A phenylalanine sits on one of the target's helices, its aromatic ring amid a patch of greasy side chains with charged residues around the rim. The protein is a YlbF family regulator from a Lachnospiraceae bacterium, possibly just one domain of it, and its partner here is a 73-residue helical minibinder. Every structure and every shift in binding below comes from computation, with nothing measured at the bench.

The target sequence: MEQTLDRAVEVLIEQLLLTTEYTTYLKMKEKIEDDEECLNKIRRFRQLSDELQNLTDEQRIREAARIEAECDALCDDPRVLDFMQSEIDFVRLYQGIIGRIITEIDIED

The starting binder: LIRLLKEVFEIAEKMDEMIDEFMEKLKEKGKANPSIETLVRYRAMDYIDAIKNGDISEEEAEKEFEKILELLQ

Computed backbone of the complex, before any changes:
Amino acid sequence: MEQTLDRAVEVLIEQLLLTTEYTTYLKMKEKIEDDEECLNKIRRFRQLSDELQNLTDEQRIREAARIEAECDALCDDPRVLDFMQSEIDFVRLYQGIIGRIITEIDIED
Amino acid sequence: LIRLLKEVFEIAEKMDEMIDEFMEKLKEKGKANPSIETLVRYRAMDYIDAIKNGDISEEEAEKEFEKILELLQ
Repeated sequence: MEQTLDRAVEVLIEQLLLTTEYTTYLKMKEKIEDDEECLNKIRRFRQLSDELQNLTDEQRIREAARIEAECDALCDDPRVLDFMQSEIDFVRLYQGIIGRIITEIDIED
Repeated sequence: LIRLLKEVFEIAEKMDEMIDEFMEKLKEKGKANPSIETLVRYRAMDYIDAIKNGDISEEEAEKEFEKILELLQ
């Protein structure tokens, strides 16, 4: 990698580490990383999300309502909601940067 | 590879638009809340990851995601 390009990448990384999205994600992760009760709720939320995708057409209406209600109950713990929202927000930021690069360089197939 | 990267970006944008419309409809019904928004955004992330891994096509993922949004309305 050219030294000039390498330096530009270093600056980009430095700025990513300073974003609200990244720092919020780290704060939320640190709050929960040793809390097994909260981690189990997050795992359960992810399991429910996966279950939603795998429902058969006939079961979807009744089971979707149950899944929605269980996810809502899990989010009564603000640590669950805060962590998952921060993770989503950071992923969307990262994807947006990649998308801007692809779009502005005008890469064609 | 480059075409795959472009397709992933385009479907991610499309799913964000679908989620925005979905949440607006829920607000009109008085049913919008942060937990359902988190659920559908998490589903979109999983579909995008599945597309990147070659487990599902962009077209299939969009159809399946649309079905999920319809179920939650």

That phenylalanine is the target's Phe45. The binder's second helix lies across it, while the first helix reaches the target's Ile102 and Ile107 and the third meets its Arg60 and Ile61. Each candidate is built on the current lead, initially the starting binder, and compared with it.

For the first candidate, Thr38Val, the predicted outcome is no change in engagement of the target. The threonine, on the binder's second helix, rests against the target's Phe45 and Met84. Valine swaps a hydroxyl for a methyl and also touches the target's Ile88. That looks like a natural fit for greasy surroundings, but the change is not kept.

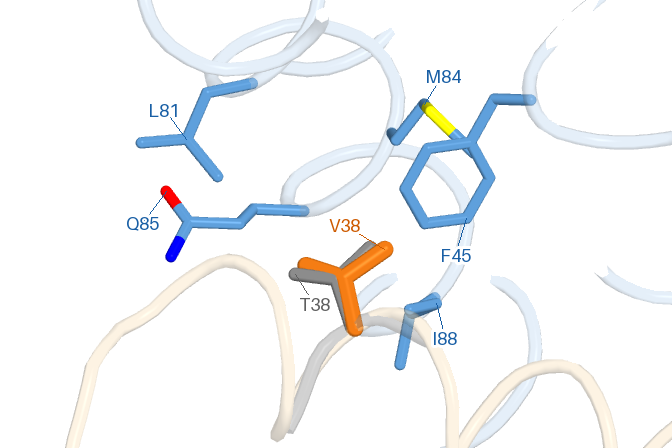
Thr38Val beside the target's Phe45, Met84 and Ile88, with the old side chain gray, the new one orange and target residues blue. Dashes in these pictures mark polar contacts in a single prediction; a bond that most other predictions lack is treated as absent in the text.

Leu26Arg comes out as affinity-enhancing in the prediction. The leucine, on the binder's first helix, has no lasting contact with the target, whereas the long, positive arginine forms a salt bridge with the target's Glu68. The gain probably comes from adding a charge pair where there was little to lose. This candidate becomes the current lead.

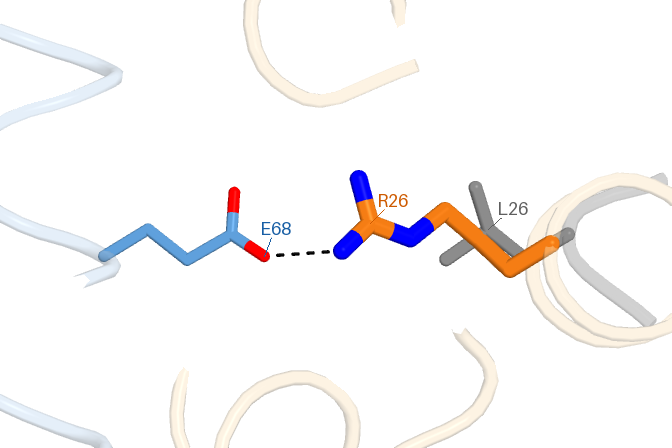
Leu26Arg with the target's Glu68.

Next come Arg43Thr, Tyr47Ile, Ile48Tyr and Leu71Tyr together, and the result is predicted to bind far more loosely than the current lead. In the lead, the binder's Arg43 hydrogen-bonds to the target's Ser49 and Gln53 and pairs with its Asp50. Tyr47 leans on the same glutamine, Ile48 grazes the target's Gln95, and Leu71 meets its Arg60 and Ile61. The candidate has no reliable modelled placement, so its contacts are unknown and no single change can be blamed.

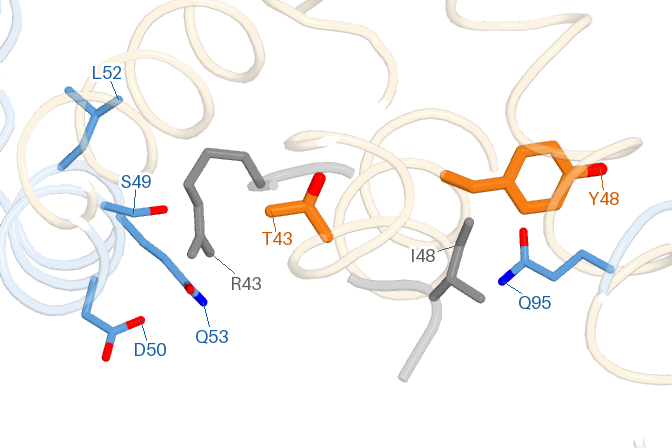
Arg43Thr and Ile48Tyr laid onto the earlier design's pose, near the target's Ser49, Asp50, Gln53 and Gln95.

Combining Lys6Arg, Arg26Tyr, Pro34Glu and Tyr42Phe brings a large predicted loss. Binder position 6 gives up its hydrogen bond to the backbone of the target's Ile107, position 26 loses the salt bridge to Glu68, and position 34 now only brushes Leu81. Without its hydroxyl, position 42 cannot hydrogen-bond to the target's Glu87, and it lies against Arg46, Ser49 and Met84. Any of these losses could contribute.

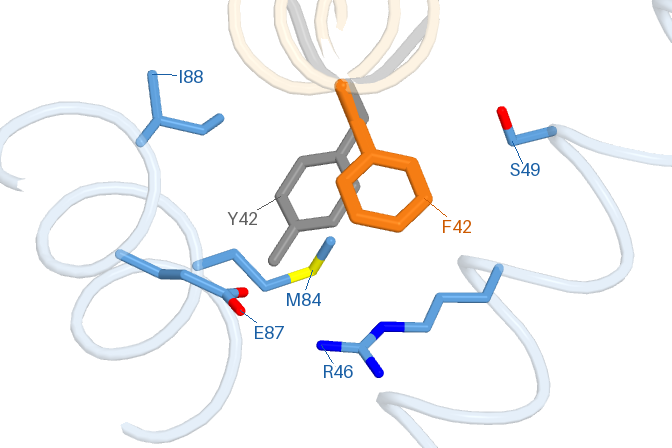
Tyr42Phe among the target's Arg46, Ser49, Met84, Glu87 and Ile88.

The computed verdict on Lys67Tyr is affinity-neutral. The lysine, on the binder's third helix, only skims the target's Arg60, and the tyrosine settles against the target's Asp57 instead. An aromatic ring seems to have little to gain on this charged edge, and the lead stands.

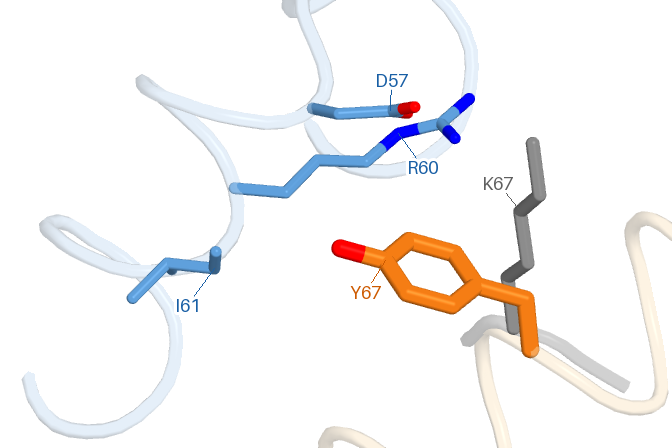
Lys67Tyr near the target's Asp57, Arg60 and Ile61.

With Ile36Asn, the binder is expected to hold the target much more loosely than the current lead does. The isoleucine, early in the second helix, lies against the target's Glu68. Asparagine makes only glancing contact with Glu68 and Asp72, and the whole binder shifts. Although these neighbors are acidic, the isoleucine's nonpolar bulk may be what seats this end of the helix.

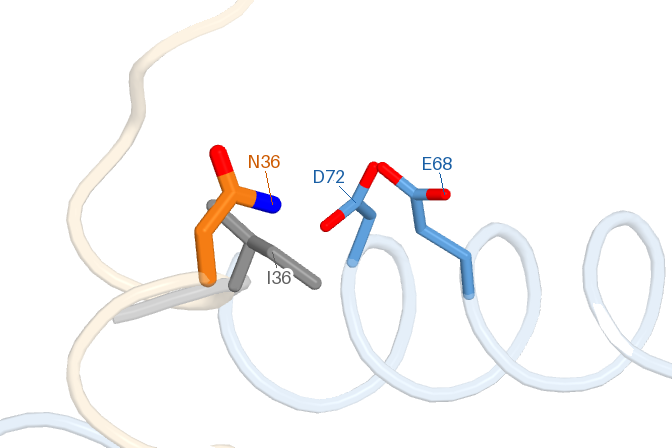
Ile36Asn beside the target's Glu68 and Asp72.

The modelled effect of Leu39Trp is a steep loss. The binder's leucine nestles among the target's Phe45, Ser49, Leu52 and Cys71. Tryptophan keeps those neighbors and adds the target's Leu48 and Ile67, but farther along the helix the binder's Met45 loses the target's Ile88, and its Tyr47 loses Gln53. The large ring may fill this hollow at the expense of the fit elsewhere.

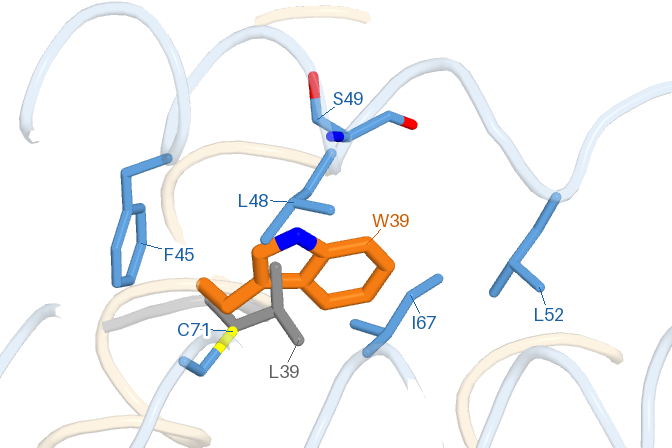
Leu39Trp among the target's Phe45, Leu48, Ser49, Leu52, Ile67 and Cys71.

Ile11Met is predicted to be neutral for affinity. Neither side chain at this first-helix position keeps up any contact with the target, so one nonpolar residue presumably serves as well as the other. The isoleucine stays.

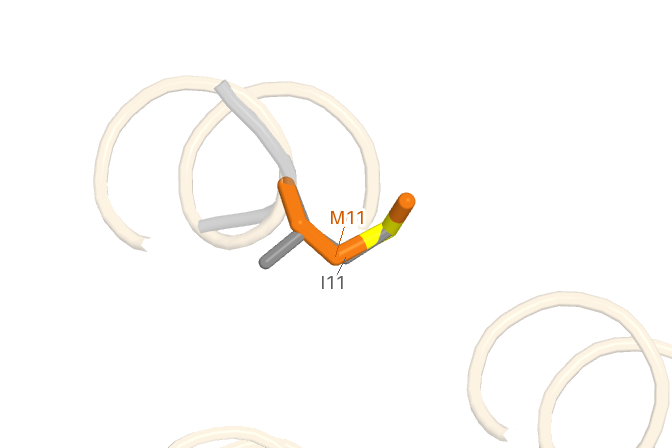
Ile11Met, with no target residue close enough to draw.

A candidate carrying Leu5Glu, Phe9Gln, Arg41Ile and Glu64Ile is computed to be a far looser binder than the current lead. Before the changes, the binder's Leu5 and Phe9 cover the target's Ile102 and Gly99, its Arg41 lies on Ile88, and its Glu64 pairs with Arg60. Afterward, no trustworthy placement emerges. Polar groups replace greasy ones and greasy groups replace charges, and their effects cannot be separated.

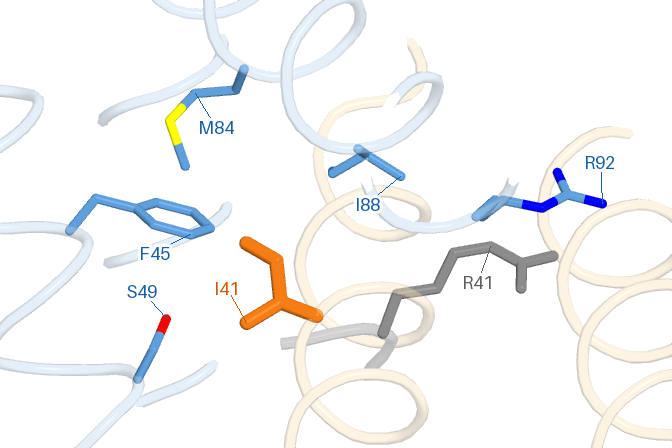
Arg41Ile with the target's Phe45, Ser49, Met84, Ile88 and Arg92.

Ile2Leu, Leu39Ile, Arg41Met and Leu71Glu together cause a large drop in predicted engagement. Binder position 2 still touches the target's Ile107, and Met41 lies on its Ile88 and Arg92. Isoleucine at 39 keeps the target's Phe45 and Cys71 but loses Ser49 and Leu52. Glutamate at 71 trades nonpolar packing for a salt bridge with the target's Arg60, uncomfortably near the negative Asp57. Lost packing is a plausible cause, though no change is isolated.

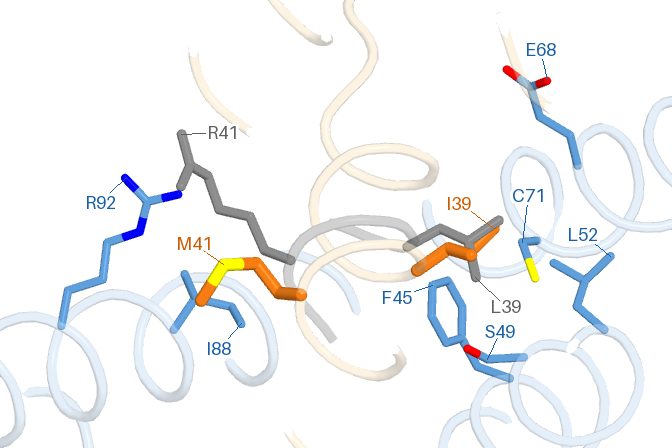
Leu39Ile and Arg41Met near the target's Phe45, Ser49, Leu52, Cys71, Ile88 and Arg92.

The set Lys6Arg, Phe9Met, Ile36Arg and Leu39Val is modelled as strongly affinity-reducing. The new arginines form salt bridges, position 6 with the target's Asp109 and position 36 with its Asp72, while Met9 adds contact with Gln95. But the binder shifts, and its Val39 leaves the target's Ser49 and Leu52 for Asp72 and Cys75. The binder's Arg26 also loses Glu68, and its Ser35 loses a hydrogen bond to Asp72. New charge pairs apparently cannot make up for the disturbed seating.

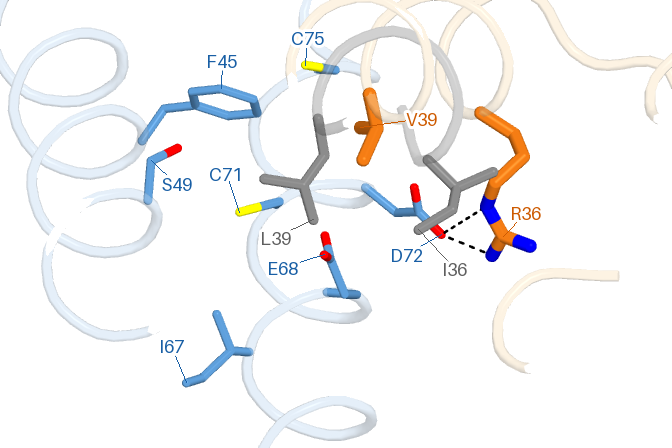
Leu39Val and Ile36Arg near the target's Phe45, Glu68, Cys71, Asp72 and Cys75.

Leu39Ser gives a binder that is predicted to be far looser than the current lead. Where leucine fills the hollow, the small, polar serine barely reaches the target's Phe45 and Cys71. The binder's Arg26 and Arg43 lose their salt bridges as well. Since larger, smaller and differently branched residues have all appeared in weaker candidates, this spot seems to call for leucine's particular shape.

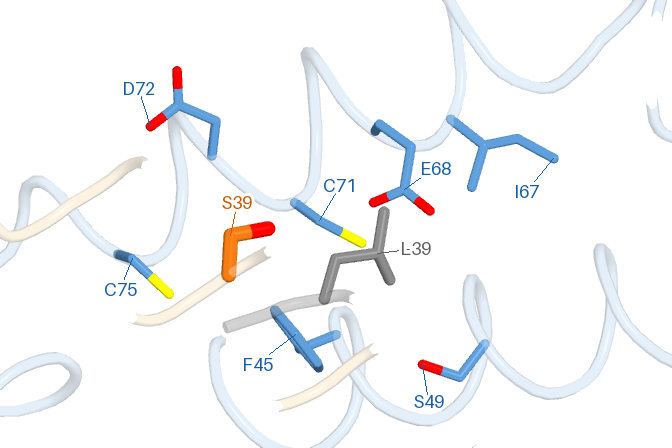
Leu39Ser among the target's Phe45, Ser49, Glu68, Cys71, Asp72 and Cys75.

The predicted outcome of Leu5Ile, Phe9Ser, Asp46Ala and Lys67Glu is essentially no change. The binder's Ile5 still meets the target's Ile102, Ser9 only grazes Gly99, and position 67 remains on the fringe of Arg60. Alanine at 46 removes a negative charge from beside the target's Asp50, while the binder's Arg43 loses some contact with Ser49 and Gln53. Gains and losses may cancel, and none of these changes is kept.

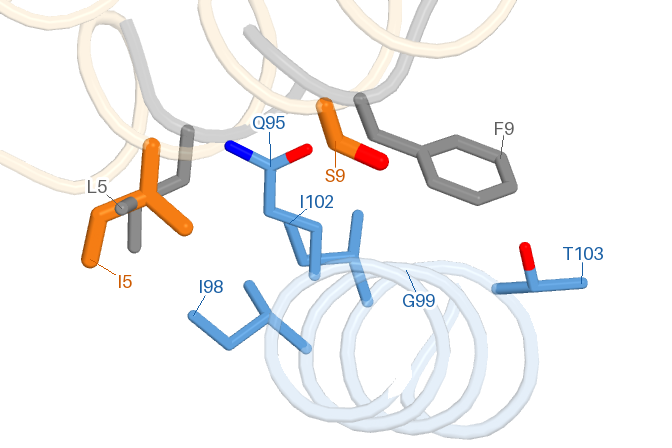
Phe9Ser and Leu5Ile near the target's Gln95, Ile98, Gly99 and Ile102.

Tyr42Leu registers as affinity-neutral in the calculation. Leucine gives up the tyrosine's hydrogen bond to the target's Glu87, but keeps its Met84 and Ile88 as neighbors and adds Phe45. Either that bond is worth little or nonpolar packing replaces it. The lead is unchanged.

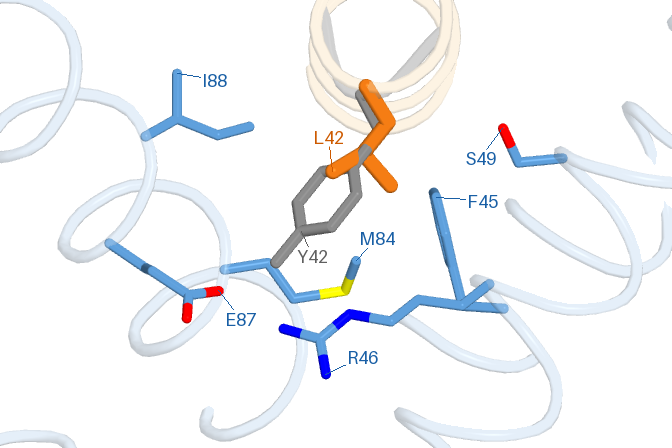
Tyr42Leu among the target's Phe45, Met84, Glu87 and Ile88.

Arg41Leu is expected to make a much looser binder than the current lead. The binder's arginine lies on the target's Ile88, close to the like charge of Arg92, so leucine might seem the better match. Yet the candidate cannot be placed on the target with any confidence. The contacts do not explain why.

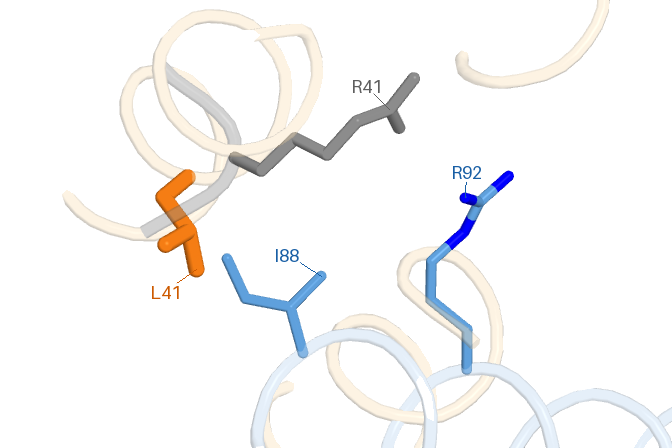
Arg41Leu laid onto the earlier design's pose, beside the target's Ile88 and Arg92.

For Arg43Phe, the computed outcome is a heavy loss. Again there is no dependable placement to inspect. A phenyl ring can supply neither the arginine's hydrogen bonds to the target's Ser49 and Gln53 nor its salt bridge to Asp50. That polar network probably anchors the helix, which also fits the earlier candidate with threonine here.

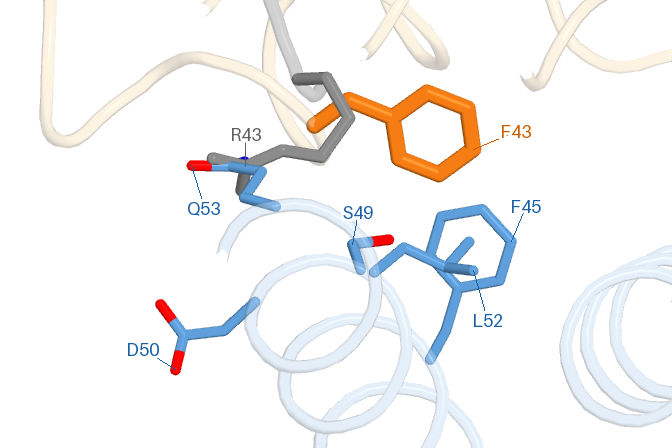
Arg43Phe near the target's Ser49, Asp50, Leu52 and Gln53.

Together, Phe9Tyr, Thr38Val, Tyr42Leu and Met45Ile are predicted to enhance affinity. The binder's Tyr9 extends beyond the target's Gly99 to Gln95, Ile98 and Ile102. Val38 adds the target's Ile88, Leu42 now lies on its Phe45, Arg46 and Ser49, and Ile45 keeps the methionine's contacts with Ile88 and Val91. The binder's Lys67 also picks up a salt bridge to the target's Asp57. Thr38Val and Tyr42Leu were each neutral alone, so the gain may come from the other changes or from the combination. This candidate becomes the current lead.

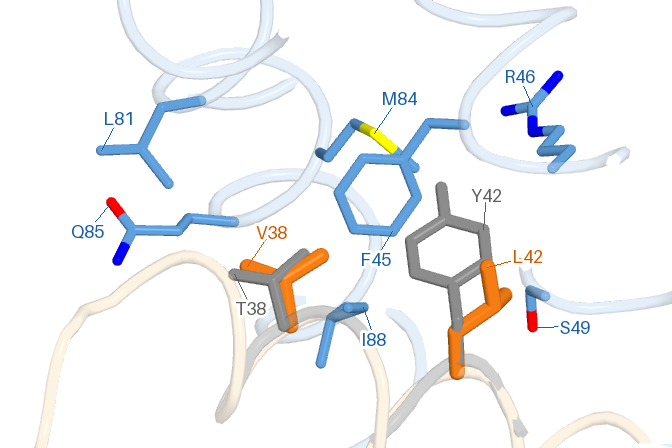
Tyr42Leu and Thr38Val near the target's Phe45, Arg46, Ser49, Met84 and Ile88.

That lead is the best design overall, carrying Phe9Tyr, Leu26Arg, Thr38Val, Tyr42Leu and Met45Ile. It has a confidently modelled interface and is predicted to bind better than the starting binder.

Its sequence: LIRLLKEVYEIAEKMDEMIDEFMEKRKEKGKANPSIEVLVRLRAIDYIDAIKNGDISEEEAEKEFEKILELLQ

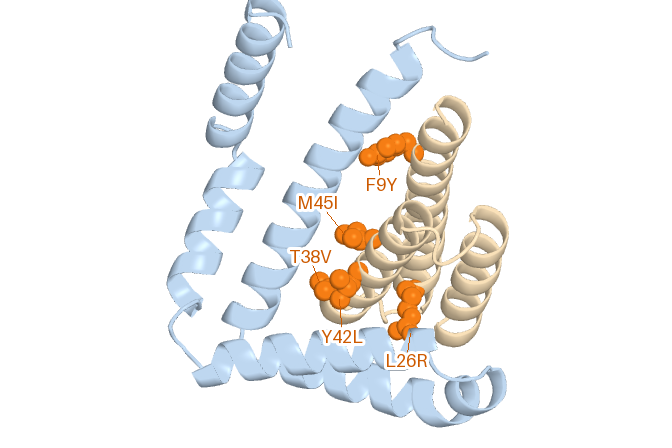
The final complex, with the target pale blue, the binder pale orange and side chains that differ from the start as orange spheres.

What the predictions favor for this target is a closely fitted nonpolar face on the binder's second helix, with arginines around it. Keep leucine at binder position 39 against the target's Phe45 and Cys71, and isoleucine at 36 against its Glu68. Keep arginine at 43 for the target's Ser49, Asp50 and Gln53, and at 41 over its Ile88, despite the nearby positive charge. Arginine at 26, paired with the target's Glu68, is the only change predicted to help by itself. Tyrosine at 9 and medium-sized nonpolar residues at 38, 42 and 45 are favored as a group, while positions 11 and 67 tolerate the substitutions tried.

The predictions argue against enlarging or shrinking position 39, making 36 polar, or putting greasy side chains at 41 or 43. They also give little reason to chase extra contacts or salt bridges that come at the cost of how the second helix sits on the target.